Target, the PfkB family carbohydrate kinase from Helicobacter pylori: MKKILVIGDLIADYYLWGRSERLSPEAPVPVLEVQRESKNLGGAANVANNLISLKAKVFLCGVVGDDLEGEHFINALKARNIDTSGILTDKTRCTTLKTRIIAQNQQIVRVDKEIKDPLNADLRKKLLDFFTEKIQEIDGVILSDYNKGVLDFELTQAMIALANQHHKL

Starting design, a 63-residue minibinder: VKITIHYSYDDMTVEEYAELKKERARKQGYEILSERRDGDAIVIEARKKNDDGTYADIEMRVE

Backbone model:
């Protein structure tokens, strides 16, 4: 069984499917009558979910906000048997959420709720410490960079250097 | 340990973003060894010589 460490931007993908057959009396915008909705694991979490389907042992690292979306996201990961011990909570950001609104099978708008600021030094150190601890038992590393502020240049270079130091001859 | 970096960015084409990542890798001391298309993704292999004479190899997957 391969052990894979996935680190990067965690994204909640939310879908609202419905019909838009009328305009709002309040503004010149369509009204969506929602018929279906779903939440999917996105970003680094999507990579992790795919690896679970391929029967790998997966450790997922990243950041969520101190909010209900973050709590739900972590619970969904645990239900998929993804190890979430490397997921940190950043009280200064929201959990990244991309809501796709689809009418008559056409995406009509996407609403992004996100903060892309780089991680503070404390959180960056915690991620690097977790990586350093796990790299000894890991067969592969995937850095999943969606430009959401988690994988800055300094952190990425440190992780590459550590992984190279544990190269087997 | 194999290192793969998945890159994705909404505001550029895959081709444009791949060129940006190659340029950034070169500035970091990496030599671009290969580039190929894999479906809608561009896969790039790059290598950097470390100070101790060993090599760091990475794969970048831009999609």
């Amino acid at each position: 069984m391969k052990k894979i460490l996935v680190i990067g931007d965690l994204i909640a993908d939310y879908y609202l499917w419905g019909r838009s057959e009328r305009l709002s009396p309040e503004a010149p915008v369509p009204v969506l009558e929602v018929q279906r909705e779903s939440k999917n694991l996105g970003g680094a979490a999507n990579v992790a979910n795919n690896l679970i389907s391929l029967k790998a042992k997966v450790f997922l690292c990243g950041v969520v906000g101190d909010d209900l979306e973050g709590e739900h996201f972590i619970n969904a990961l645990k239900a998929r048997n993804i190890d979430t011990s490397g997921i940190l909570t950043d009280k200064t950001r929201c959990t990244t959420l991309k809501t796709r609104i689809i009418a008559q099978n056409q995406q009509i708008v996407r609403v992004d709720k996100e903060i892309k600021d780089p991680l503070n030094a404390d959180l960056r150190k915690k991620l690097l410490d977790f990586f350093t601890e796990k790299i000894q038992e890991i067969d592969g590393v995937i850095l999943s960079d969606y430009n959401k502020g988690v994988l800055d240049f300094e952190l990425t270079q440190a992780m590459i250097a550590l992984a190279n130091q544990h190269h087997k001859l | 340990v194999k290192i793969t970096i998945h890159y994705s960015y909404d505001d550029m084409t895959v081709e444009e973003y791949a060129e940006l990542k190659k340029e950034r890798a070169r500035k970091q001391g990496y030599e671009i060894l290969s580039e190929r298309r894999d479906g809608d993704a561009i896969v790039i292999e790059a290598r950097k010589k470390n100070d101790d004479g060993t090599y760091a190899d990475i794969e970048m997957r831009v999609e």

The site centered on a target strand running from G140 to D145. The binder's first strand lay alongside it, with K2, T4, H6 and S8 making backbone hydrogen bonds to the target's V141, L143 and D145. Nearby target helices offered I135, F153, I160 and A163 for packing, and just past the end of the paired strands, binder D10 formed salt bridges with target K98 and R110. All structures and outcomes here were computed from models of the complex, not measured.

## Step 1: I5Y+S8I

I5Y+S8I gave a large predicted loss. In the binder's first strand, I5 had rested against target L143, and S8 had paired with target D145 while touching Y146. The edited binder could not be placed reliably. Both new side chains were bulkier, so either may have crowded the paired strands.

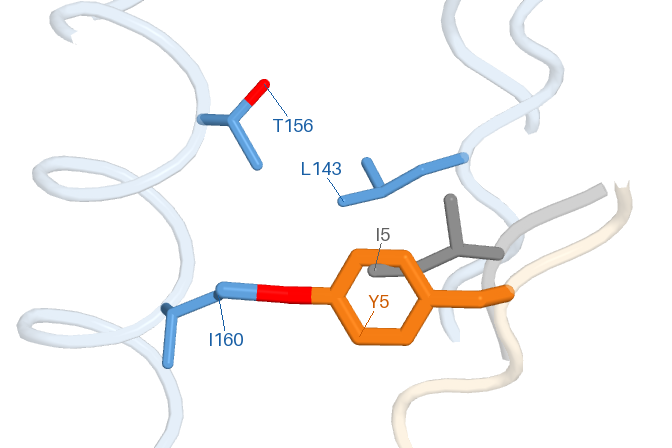
I5Y near target L143, T156 and I160, with the old side chain in gray, the new one in orange and target residues in blue. In every panel, a dashed line is a polar contact in that particular model; the text goes by what most predictions agree on, which may be fewer bonds.

## Step 2: N50D

With N50D, the binder was predicted to bind more tightly. N50, in its third strand, had made no lasting contact, whereas D50 formed a salt bridge with target K168. Aspartate is about the size of asparagine, so the added charge was the likely benefit. This became the working design.

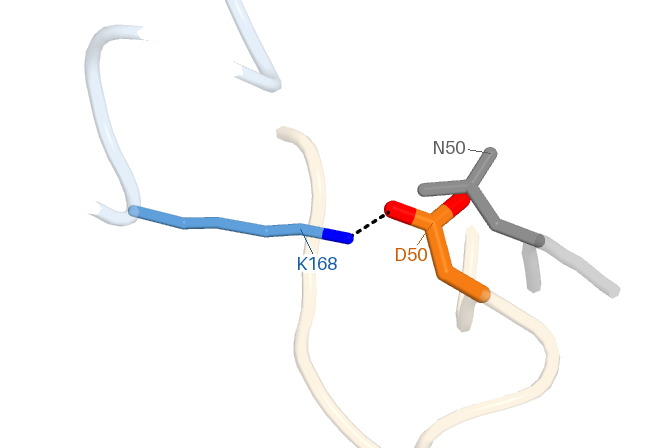
N50D beside target K168.

## Step 3: I5V+Y17G+D50S

I5V+Y17G+D50S ranked far worse and was dropped. The edits shortened the side chain on target L143, removed a helix tyrosine that hydrogen-bonded to target N147, and took away the charge facing target K168. Glycine also tends to destabilize helices. No dependable complex emerged to separate these effects.

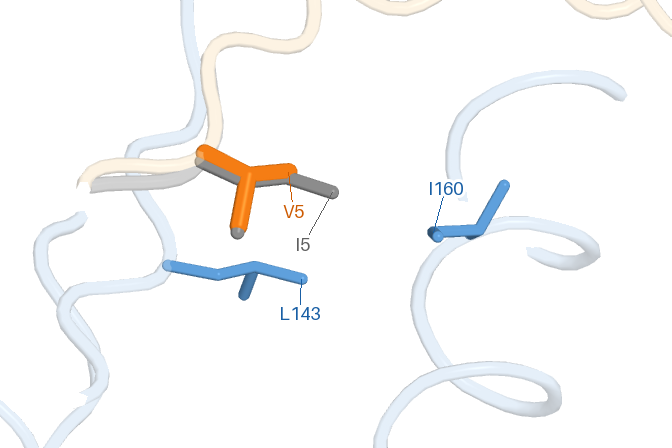
I5V with target L143 and I160.

## Step 4: V1N+I5F

The predicted effect of V1N+I5F was strongly negative, and the binder's position became uncertain. Its terminal V1 had nestled against target I135, G140 and V141, a nonpolar patch that may suit asparagine poorly. Phenylalanine could also have been too large beside target L143. Neither edit was kept.

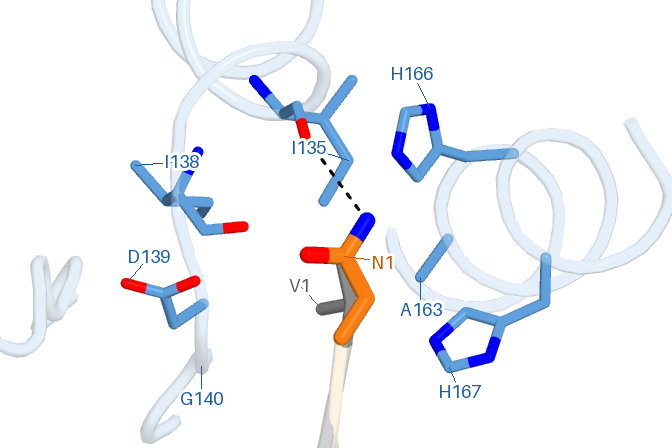
V1N amid target residues including I135, G140 and H167.

## Step 5: H6L+A56I

H6L+A56I produced a predicted gain, and both edits were carried forward. Like the histidine before it, binder L6 paired with target L143 and D145 and lay against V47 and I142. In the binder's fourth strand, A56 had only grazed target N164, while the larger I56 packed against it. That closer fit may have helped, though it was not tested alone.

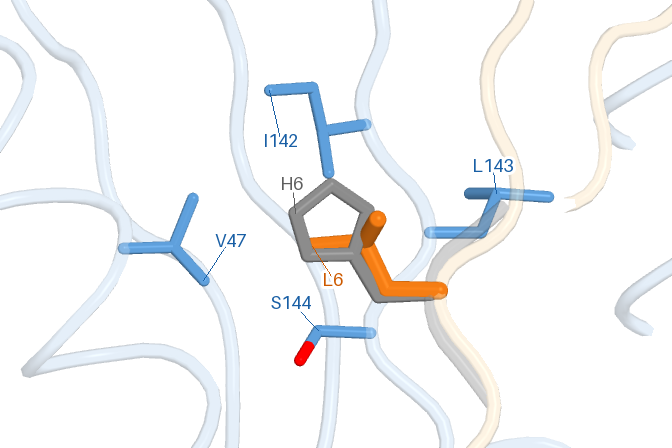
H6L with target V47, I142, L143 and S144.

## Step 6: S8D+D52S+E63K

S8D+D52S+E63K was computed to be highly unfavorable and was discarded. Binder D52 had made a loop salt bridge to target K168, which serine cannot form, and D8 brought negative charge to the position paired with target D145. Binder E63 had merely brushed target Y146. Lost attraction and new repulsion were both plausible, but the modeled arrangement was too uncertain to tell.

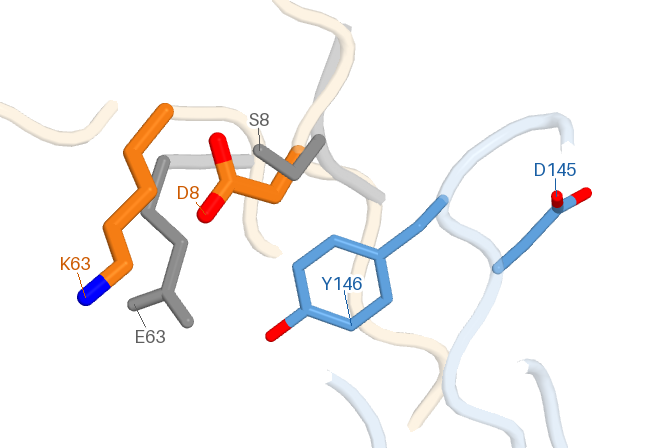
S8D and E63K near target D145 and Y146.

## Step 7: Y30F

Y30F alone caused a large predicted loss, leaving no trustworthy placement of the binder. Y30 sat in a binder loop and scarcely reached target Q157 and I160, so its contacts did not explain the result. The hydroxyl may have supported the binder's own fold, and the tyrosine stayed.

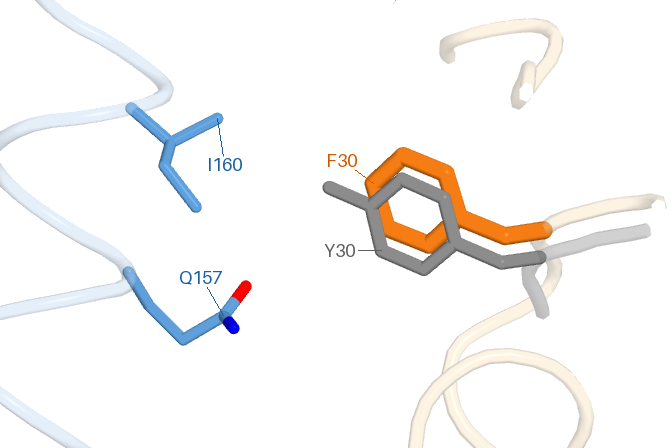
Y30F near target Q157 and I160.

## Step 8: V1M+S8A+D10E

V1M+S8A+D10E ranked better and became the working design. Binder V1 had been lying against target G140 and V141; the longer M1 reached I135, A163 and H167 instead, keeping a backbone hydrogen bond to H167. Binder A8 preserved the serine's contacts with target D145 and Y146. Binder E10 still bridged to target K98 and R110, though it came close to the like charge of D112. Methionine's reach offered one possible explanation for the gain.

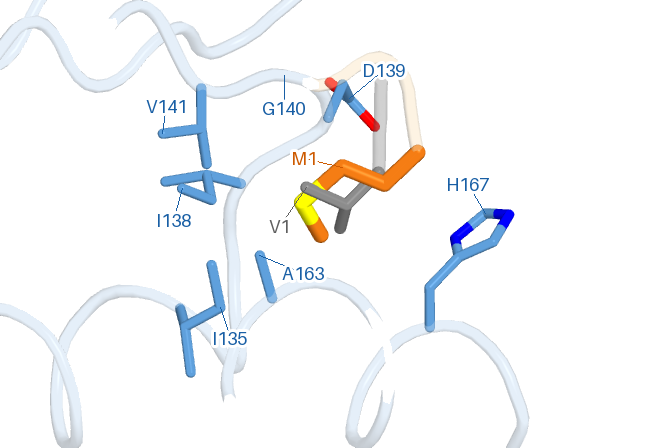
V1M among target residues including I135, A163 and H167.

## Step 9: E10Q+K48L

For E10Q+K48L, the predicted loss was large, and both were rejected. The neutral Q10 lost the salt bridges to target K98 and R110, retaining only a faint touch on R110. In the binder's third strand, L48 gave up lysine's marginal contact with target Q157. Binder L6 newly met target S144, but the missing charge pairing probably mattered more.

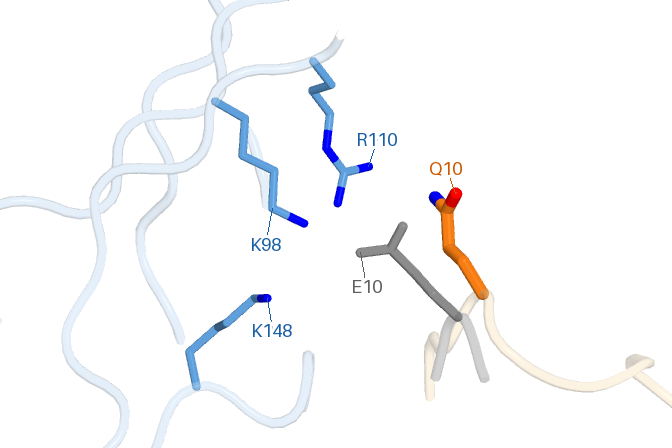
E10Q with target K98, R110 and K148.

## Step 10: Y17W

The Y17W binder was predicted to bind more weakly and was set aside. Tyrosine's hydrogen bond to target N147 disappeared, and tryptophan found no stable partner. Binder L6 also moved from target V47 and I142 to Y146, while binder Y9 gained a hydrogen bond and packing with target D145. The bulky ring may have disturbed how the binder sat, beyond removing a bond.

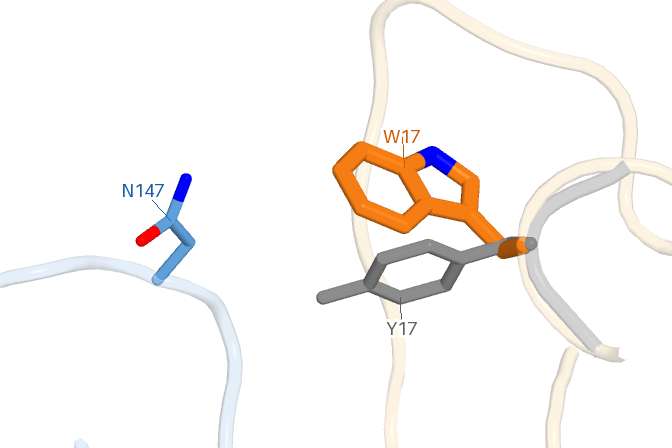
Y17W near target N147.

## Step 11: T4Y+Y30W+T54E

T4Y+Y30W+T54E ranked far worse, with no reliable model of the complex, and was not kept. Binder T4 had paired with target V141 and L143, and binder T54, in the fourth strand, had hydrogen-bonded to target K168. Larger rings at positions 4 and 30 might have fit badly, and position 30 had already proved sensitive in step 7.

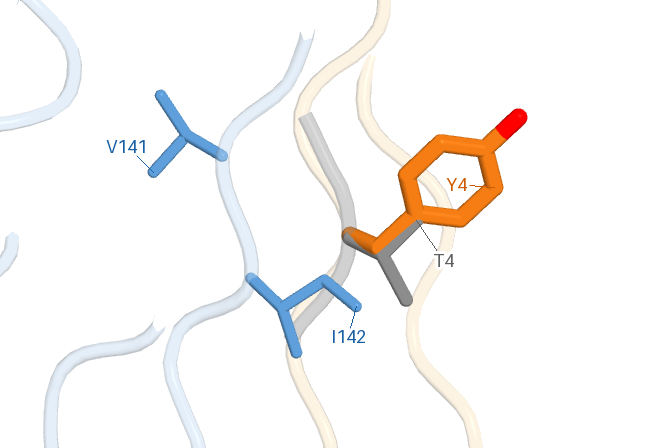
T4Y beside target V141 and I142.

## Step 12: T4I+I5L+L6H

T4I+I5L+L6H was computed to be favorable, and all three were adopted. Binder I4 kept its backbone pairing and added packing on target I142. Binder L5 touched target I160 as well as L143, while binder I58 let go of I160. The restored H6 stayed paired, but traded leucine's contacts with target V47 and I142 for packing on S144 and Y146 and a hydrogen bond to S144.

The gain may have come from sharing the work, with isoleucine covering nonpolar I142 and histidine meeting polar S144.

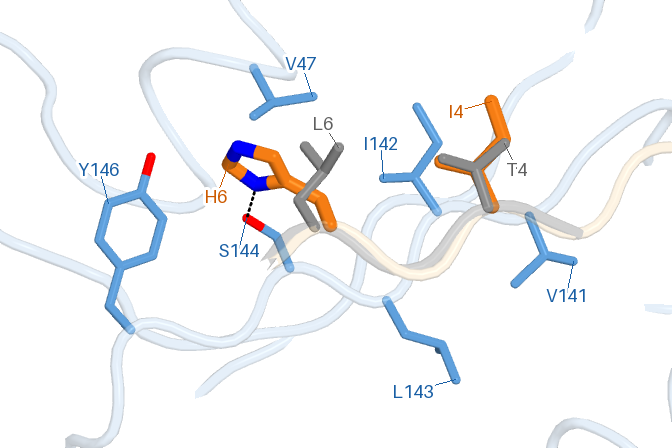
L6H and T4I with target V47, V141, I142, L143, S144 and Y146.

## Step 13: L5M+A8G+I56V

A large predicted loss followed L5M+A8G+I56V, so the working design stood. Binder M5 still met target L143 and I160, and V56 still met target N164. G8 kept its backbone bond to target D145 but lost the packing on Y146. Elsewhere, binder H6 gained contact with target V47, and binder Y17 lost its bond to target N147. Glycine may have loosened the strand, although these modest changes did not fully explain the drop.

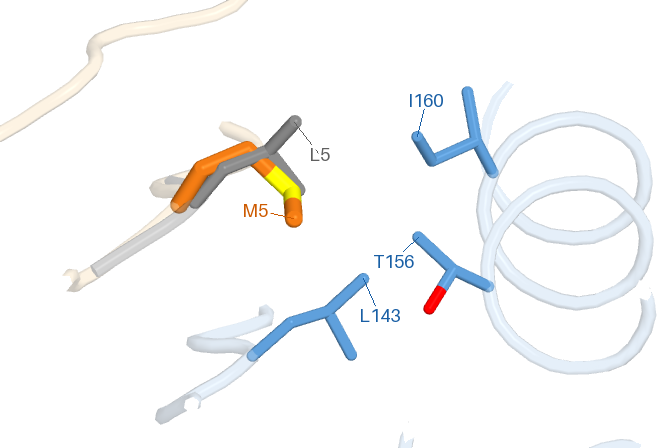
L5M with target L143, T156 and I160.

## Step 14: L5M+Y7W+A8V

L5M+Y7W+A8V also had a strongly negative predicted effect and was left behind. Binder M5 added target T156 to its partners, W7 lay on target D145 as tyrosine had, and V8 kept alanine's contacts. Binder Y17 again lost target N147. The contacts gave little explanation. L5M was shared with step 13, making flexible methionine a suspect, but it was never isolated.

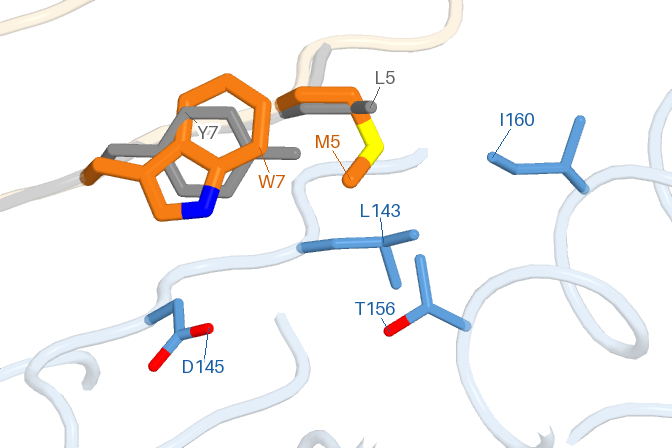
L5M and Y7W with target L143, D145, T156 and I160.

## Step 15: K2L+Y17N

K2L+Y17N brought a predicted gain and was carried forward. Binder L2 kept the backbone bond to target V141 and added one to D139, extending the strand pairing. N17 made no lasting target contact, while binder Y9 hydrogen-bonded to target D145 and settled against D145 and Y146. The bond from Y17 to target N147 thus appeared dispensable here. Y9 had also gained D145 in step 10, so the longer pairing or the smaller residue at 17 may have made the difference.

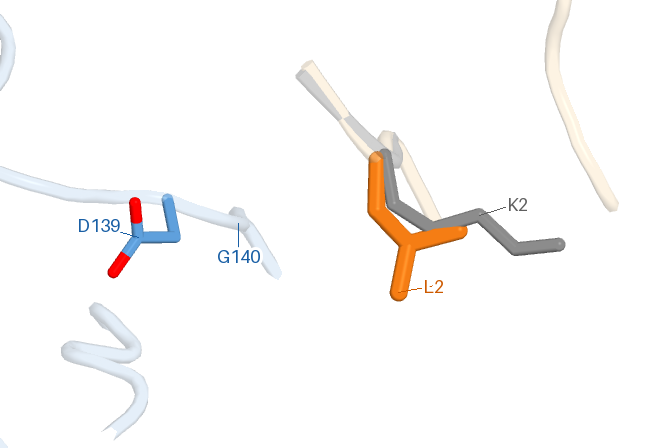
K2L near target D139 and G140.

## Step 16: I3A+L5R

With I3A+L5R, the binder was predicted to bind far more weakly, and both edits were dropped. Binder I3 had packed against target A163, whereas A3 hardly reached target V141. R5 kept target I160 but lost L143. Neighbors suffered too: binder M1 lost target A163, L2 its bond to D139, and I4 its contact with I142. Shrinking one nonpolar side chain and charging another probably loosened this whole stretch.

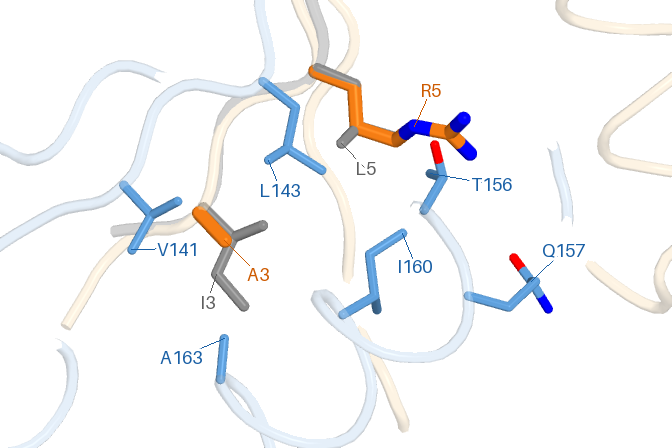
L5R and I3A with target residues including L143, I160 and A163.

## What the predictions favor

The best design came from step 15: MLIILHYAYEDMTVEENAELKKERARKQGYEILSERRDGDAIVIEARKKDDDGTYIDIEMRVE

It carried V1M, K2L, T4I, I5L, S8A, D10E, Y17N, N50D and A56I. It ranked far better than the start, with a confidently modeled interface.

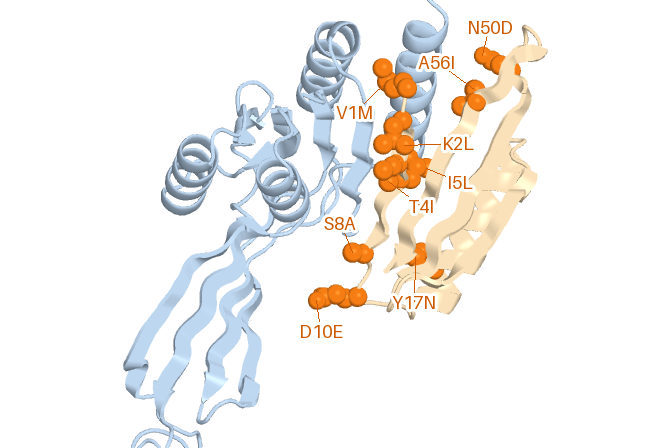
The final complex, with the target in pale blue, the binder in pale orange and side chains that differ from the start as orange spheres.

The predictions favor a binder strand that pairs through positions 2, 4, 6 and 8 with target D139, V141, L143 and D145. Its first half is best nonpolar: M1 and I3 toward target A163, I4 on I142, and L5 on L143 and I160. Farther along, they favor binder H6 beside target S144, a small side chain at 8 against Y146, and Y9 by D145. At the edges, they favor acids at binder position 10, facing target K98 and R110, and at 50 and 52, facing K168, with binder I56 against target N164.

The changes to avoid are neutralizing those acids, shrinking I3, replacing Y30 or putting tryptophan at 17. Aromatic, charged, valine or methionine side chains at 5, and glycine or anything larger than serine at 8, also appeared only in designs with predicted losses. Most of these edits came in groups, so the firmest single lessons are the predicted preferences for D50 over asparagine, Y30 over phenylalanine and Y17 over tryptophan.